# Engineering a nanobody against a Barnesiella DUF721 protein

The target was a DUF721 domain-containing protein from Barnesiella.

Target sequence, possibly a single domain: MQRKETQSIGDILDEILQTQKLDIGLDGARARQAWQETMGEVVAQYTEQLSYEKGTLIVTLTSAILRNELFMCRSQIIQKLNDKIGRQTIQNIIFK

Starting nanobody, numbered sequentially: QVQLQESGGGLVQAGGSLRLSCAASGSTSRIIVTGWYRQAPGKEREQVAGIFSSGFTFYADSVKGRFTISRDNDTVYLQMNSLKPEDTAVYYCAARVPSRRVPGELDDYWGQGTQVTVSS

All structures and binding outcomes here were predicted by computer, not measured.

## The CDR loops around target E69 and Y46

The first variant carried V33->N + F52->I. In the nanobody, V33 of CDR1 had rested against target E69, and F52 of CDR2 against target M39, V43 and L70. The modelled interaction was essentially unchanged. N33 formed a hydrogen bond to E69, while I52 kept only L70, so a polar gain may have offset lost packing. The starting sequence remained the working design.

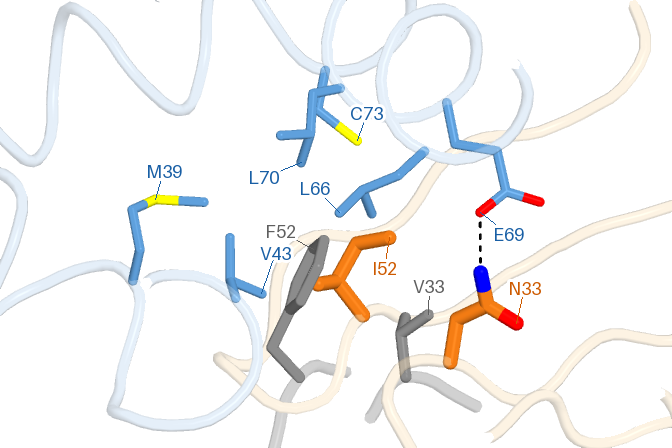
V33->N + F52->I near target M39, V43, E69 and L70, with old side chains gray, new ones orange and target residues blue. Only one of the repeated predictions is pictured each time, with dashes for its possible hydrogen bonds; only those that persist from model to model count as bonds in the text.

P98->M + E105->Y altered CDR3, where P98 had grazed target Y46, and E105 had lain against target S63 and I65, hydrogen bonding to S63 and the A64 backbone. This variant ranked worse. M98 reached target V42 and Y46, but Y105 made only a backbone hydrogen bond to Y46, and binder G104 lost its bond to S63. The lost polar contacts may have outweighed the added packing.

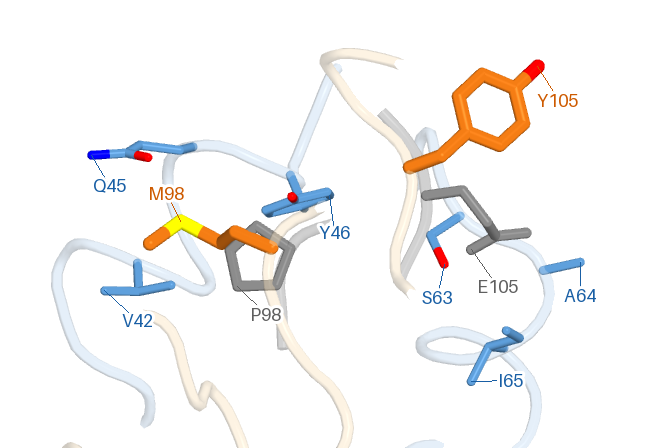
P98->M + E105->Y beside target V42, Y46, S63, A64 and I65.

L106->W replaced a CDR3 leucine nestled among target Y46, I65 and L66. The result was a large predicted loss. No reliable binding arrangement emerged, suggesting that this version of the nanobody could not readily accommodate the indole ring.

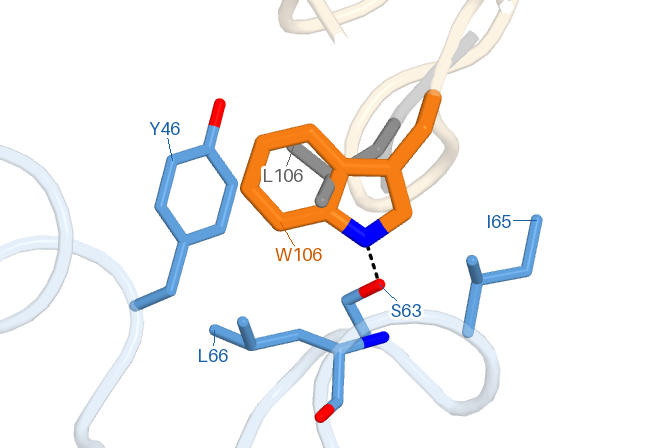
L106->W with target Y46, S63, I65 and L66.

G104->N + L106->V changed the same leucine along with a glycine whose backbone had hydrogen bonded to target T62 and S63. The modelled interface improved, and this variant became the working design. N104 retained the T62 bond and added packing there, V106 preserved the leucine's partners, and binder I32 gained contact with target L66. A closer fit was plausible, although neither mutation was tested alone.

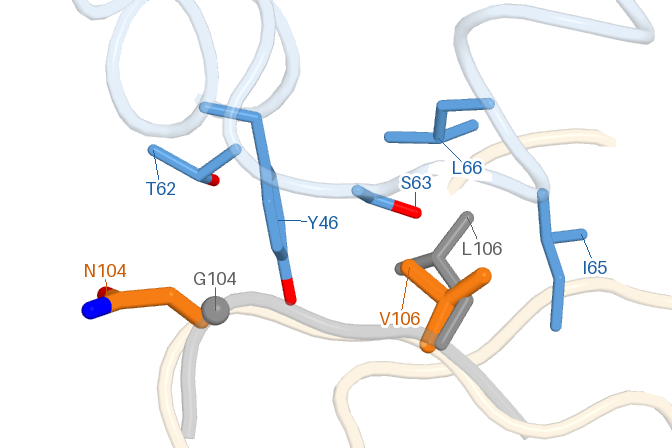
G104->N + L106->V alongside target Y46, T62, S63, I65 and L66.

Next came V33->Y + V106->S. V33 now only brushed target E69, whereas V106 sat against target Y46, I65 and L66. The variant was expected to be a much weaker binder and could not be placed with confidence. Serine may have been too small and polar for that hydrophobic patch, or tyrosine may have crowded E69.

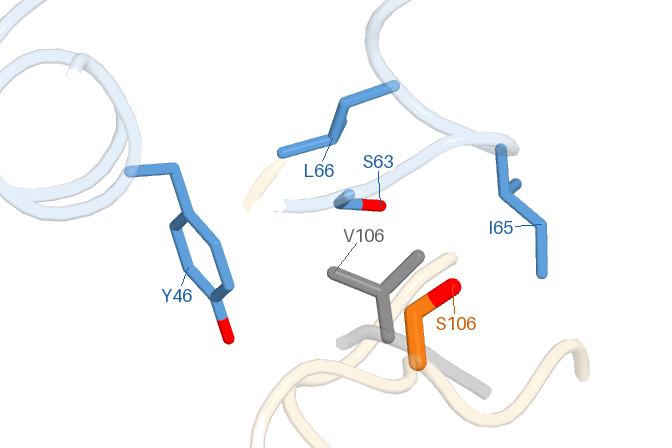
V106->S, overlaid on the earlier design's pose, near target Y46, I65 and L66.

## CDR2 and CDR3 against the target helices

F52->S + S99->G removed the ring lying against target M39, V43 and L70, and a serine that skimmed target Y46. The modelled interaction got weaker. Neither new residue held a lasting contact, and the nanobody shifted, with its S29 and R30 hydrogen bonding to target Q45 and Y46. Losing the hydrophobic side chain at position 52 was the likelier cause.

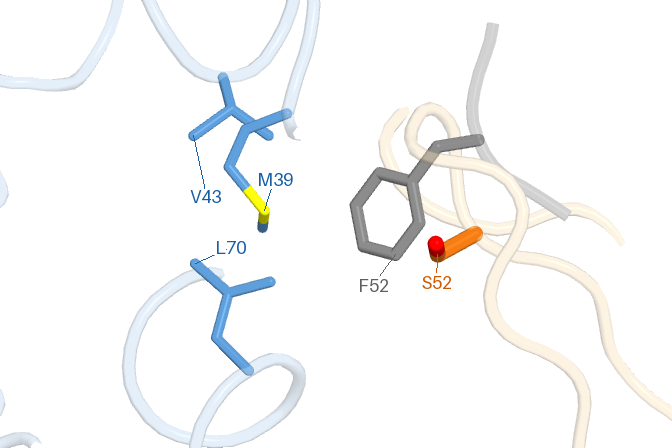
F52->S with target M39, V43 and L70.

In F58->L + N104->L, the CDR2 phenylalanine had touched target C73 and Q76, and the asparagine target T62. The modelled interface deteriorated sharply. Both leucines kept those partners, although binder I32, S54 and F56 lost packing against target L66, M39 and Q76, respectively. These modest changes did not explain so large an effect.

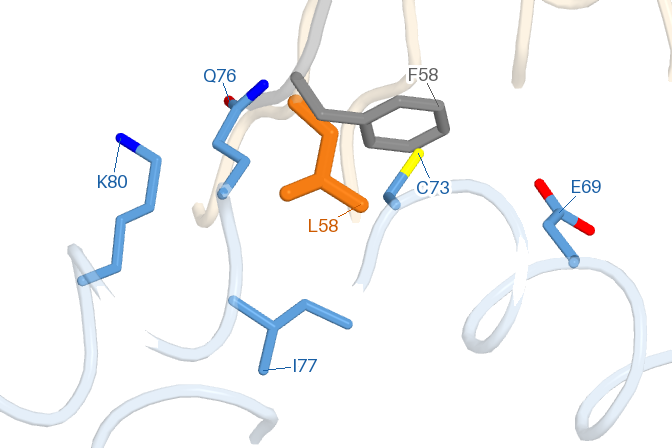
F58->L near target E69, C73, Q76 and I77.

S54->V + F58->V paired another replacement of that phenylalanine with one at S54, which had hydrogen bonded to the target T38 backbone and touched M39. The variant ranked far worse. V54, lacking a hydroxyl, made only glancing contacts, and V58 met target M72 in place of C73 and Q76. Binder Q47, in the framework, also lost a hydrogen bond to target E69. The missing ring may have mattered most, but the effects were not separated.

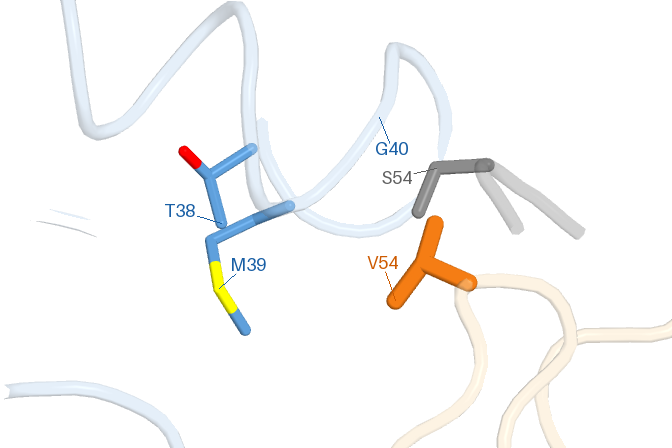
S54->V beside target T38, M39 and G40.

V106->W enlarged the working design's valine, which contacted target Y46, I65 and L66. A large predicted loss followed, with no dependable structure for the complex. Having asparagine at binder position 104 was apparently not enough to make tryptophan fit.

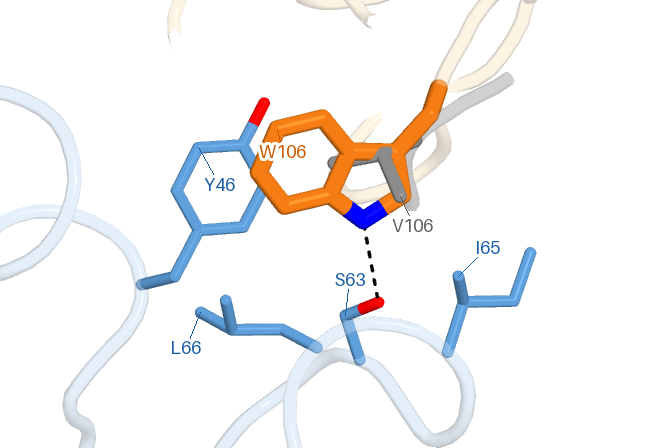
V106->W among target Y46, S63, I65 and L66.

S54->A + F58->R again changed the serine bonded to target T38 and the ring against target C73 and Q76. This variant was expected to be a weaker binder. R58 formed a salt bridge with target E69 and touched M72, while the A54 backbone bonded to target K80. However, binder Q47 lost its E69 bond, and binder I32 left target Y46 and L66. The new charge pair seemingly did not repay those losses.

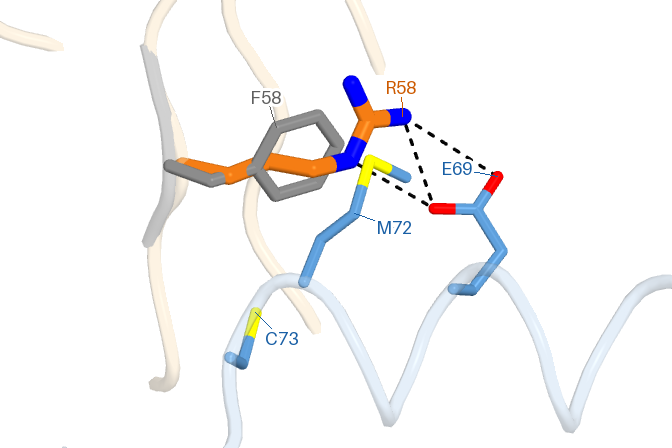
F58->R near target E69, M72 and C73, with the old binder overlaid on the new pose.

## The CDR2 surface facing target E69 to K80

T57->Y replaced a threonine that only lightly touched target Q76. The modelled interaction got stronger, and the mutation joined the working design. Y57 lay against Q76 and hydrogen bonded to it through its own backbone. Binder F52 exchanged target M39 and V43 for E69 and C73, binder F56 also reached C73, and binder S54 released target T38. The tyrosine probably helped both directly and by reseating its aromatic neighbors along the helix.

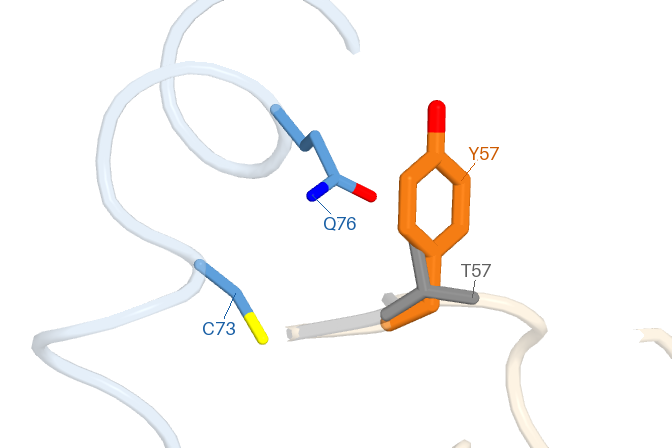
T57->Y beside target C73 and Q76, with the old binder superimposed on the new pose.

F58->L + E105->N changed a ring now resting on target E69, M72 and C73, and a glutamate whose backbone now bonded to target Y46. The predicted loss was large. N105 kept that bond and added one to target S63, while L58 contacted target C73, Q76 and I77. Binder F52 slipped back from target E69 and C73 to M39 and V43, suggesting that the new CDR2 seating had been disturbed.

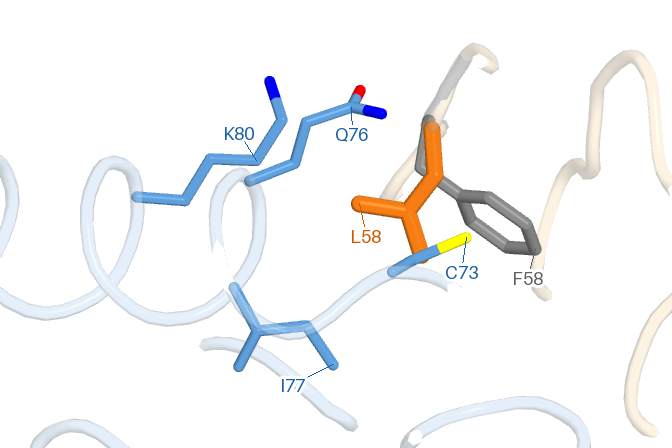
F58->L near target C73, Q76, I77 and K80, with the old binder placed on the new pose.

F52->L, made alone, removed the ring contacting target E69, L70 and C73. The modelled interface deteriorated greatly. L52 touched only target M39, and binder F56 lost M39 and C73, although new hydrogen bonds appeared elsewhere. Hydrophobicity alone was evidently insufficient. Since isoleucine had been tolerated alongside V33->N in the starting design, the requirement probably depended on both shape and surroundings.

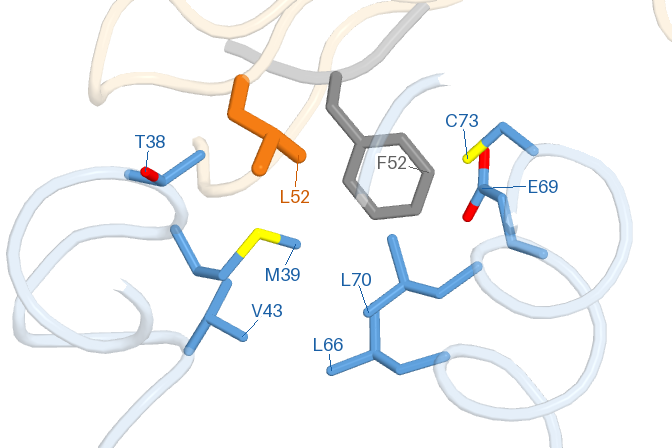
F52->L with target M39, V43, E69, L70 and C73.

F56->W + F58->G enlarged one ring and deleted another. F56 had spanned target T38, M39, C73, Q76, I77 and K80, and F58 had covered target E69, M72 and C73. The variant ranked far worse. W56 kept every partner except C73, but G58 scarcely reached the target, and binder P98 lost target V42 and Y46. The surface left uncovered by glycine was a likely cause, though tryptophan may have contributed.

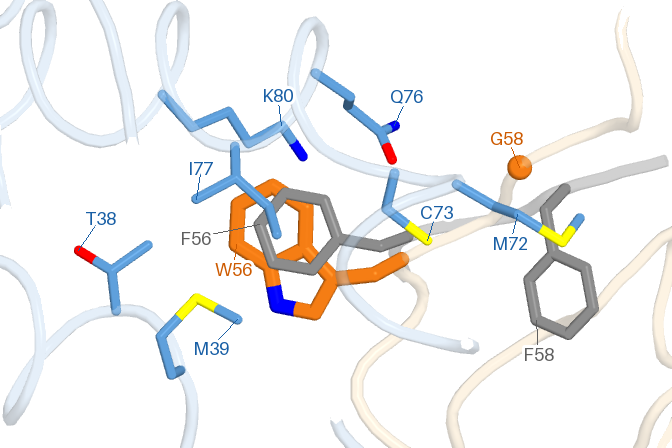
F56->W + F58->G against target T38, M39, M72, C73, Q76, I77 and K80.

## Contacts across the CDR loops

R30->N + Y57->T changed a CDR1 arginine with no persistent target contact and reverted the tyrosine lying against target Q76. The modelled interaction weakened. N30 was likewise unengaged, T57 only grazed Q76, and binder F52 returned to target M39 and V43. This mirrored the earlier single mutation, pointing to the loss of Y57 as the cause.

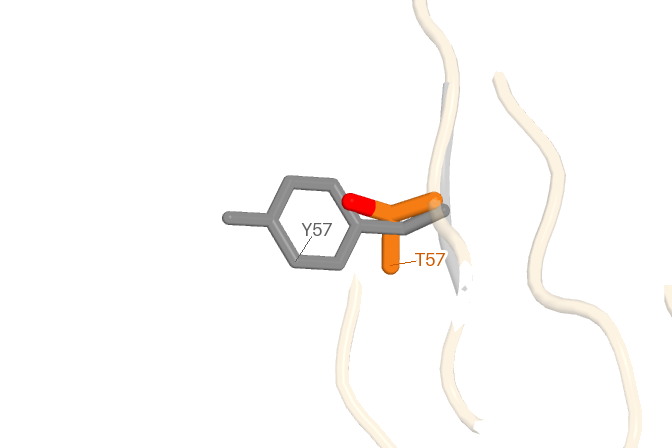
Y57->T, with the old binder overlaid on the new pose and no target residue near enough to draw.

S54->V + V106->W replaced a serine that now only brushed target T38, M39 and K80, and a valine against target Y46 and L66. The pair brought a predicted gain and was carried into the working design. V54 remained peripheral, but W106 spread across target V42, Y46, S63 and L66 and hydrogen bonded to S63. Binder F52 gained L66, while binder I32 gave up Y46 and L66. Tryptophan had twice ranked far worse here, so Y57, V54 or both may have positioned the nanobody to admit the ring.

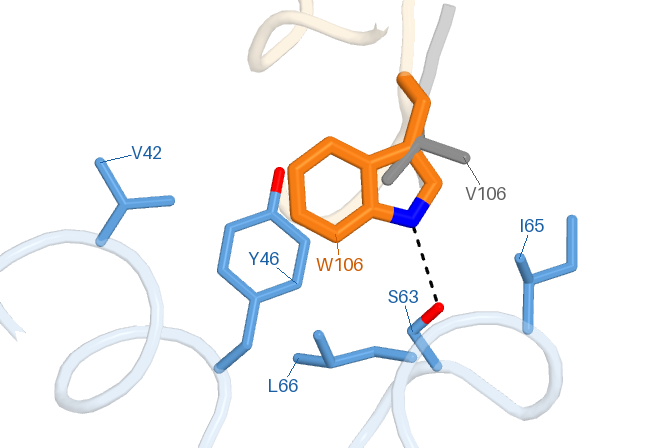
V106->W with target V42, Y46, S63, I65 and L66.

## What the target favored

The best design carried S54->V + T57->Y + G104->N + L106->W relative to the start. It was expected to be a much stronger binder, and its interface was modelled with confidence.

Final sequence: QVQLQESGGGLVQAGGSLRLSCAASGSTSRIIVTGWYRQAPGKEREQVAGIFSVGFYFYADSVKGRFTISRDNDTVYLQMNSLKPEDTAVYYCAARVPSRRVPNEWDDYWGQGTQVTVSS

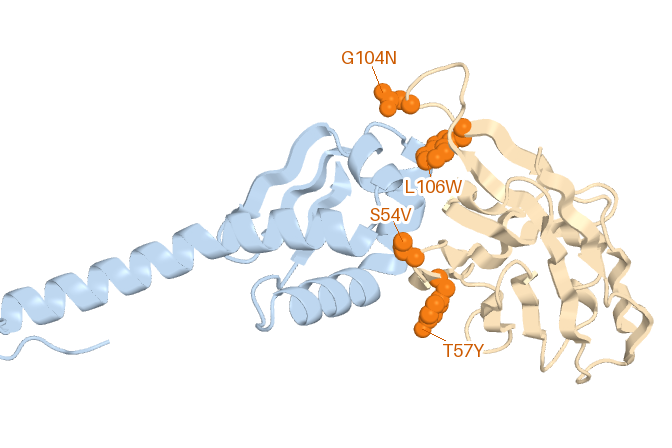
The whole final complex, with the target pale blue, the binder pale orange and side chains differing from the start as orange spheres.

The predictions favored an aromatic CDR2 covering the target helices. Binder F52 lay on target L66, E69, L70 and C73; F56 bridged target T38 and M39 to the stretch from C73 to K80; Y57 engaged target Q76; and F58 covered target E69, M72 and C73. Single mutations supported F52 and Y57. Every replacement of F58 ranked worse, although each came with a second mutation.

In CDR3, the predictions favored a hydrophobic residue at position 106 against target Y46 and L66, with tryptophan succeeding only alongside V54 and Y57. Around these patches, binder R96 and Q47 supplied a salt bridge and a hydrogen bond to target E69, binder I32 and P98 gave nonpolar cover to target V42, and binder N104 met target T62.

The modelled results argued against shrinking the CDR2 rings, relying on new polar contacts to improve on lost packing, or assuming that a bulky residue would behave alike in every background.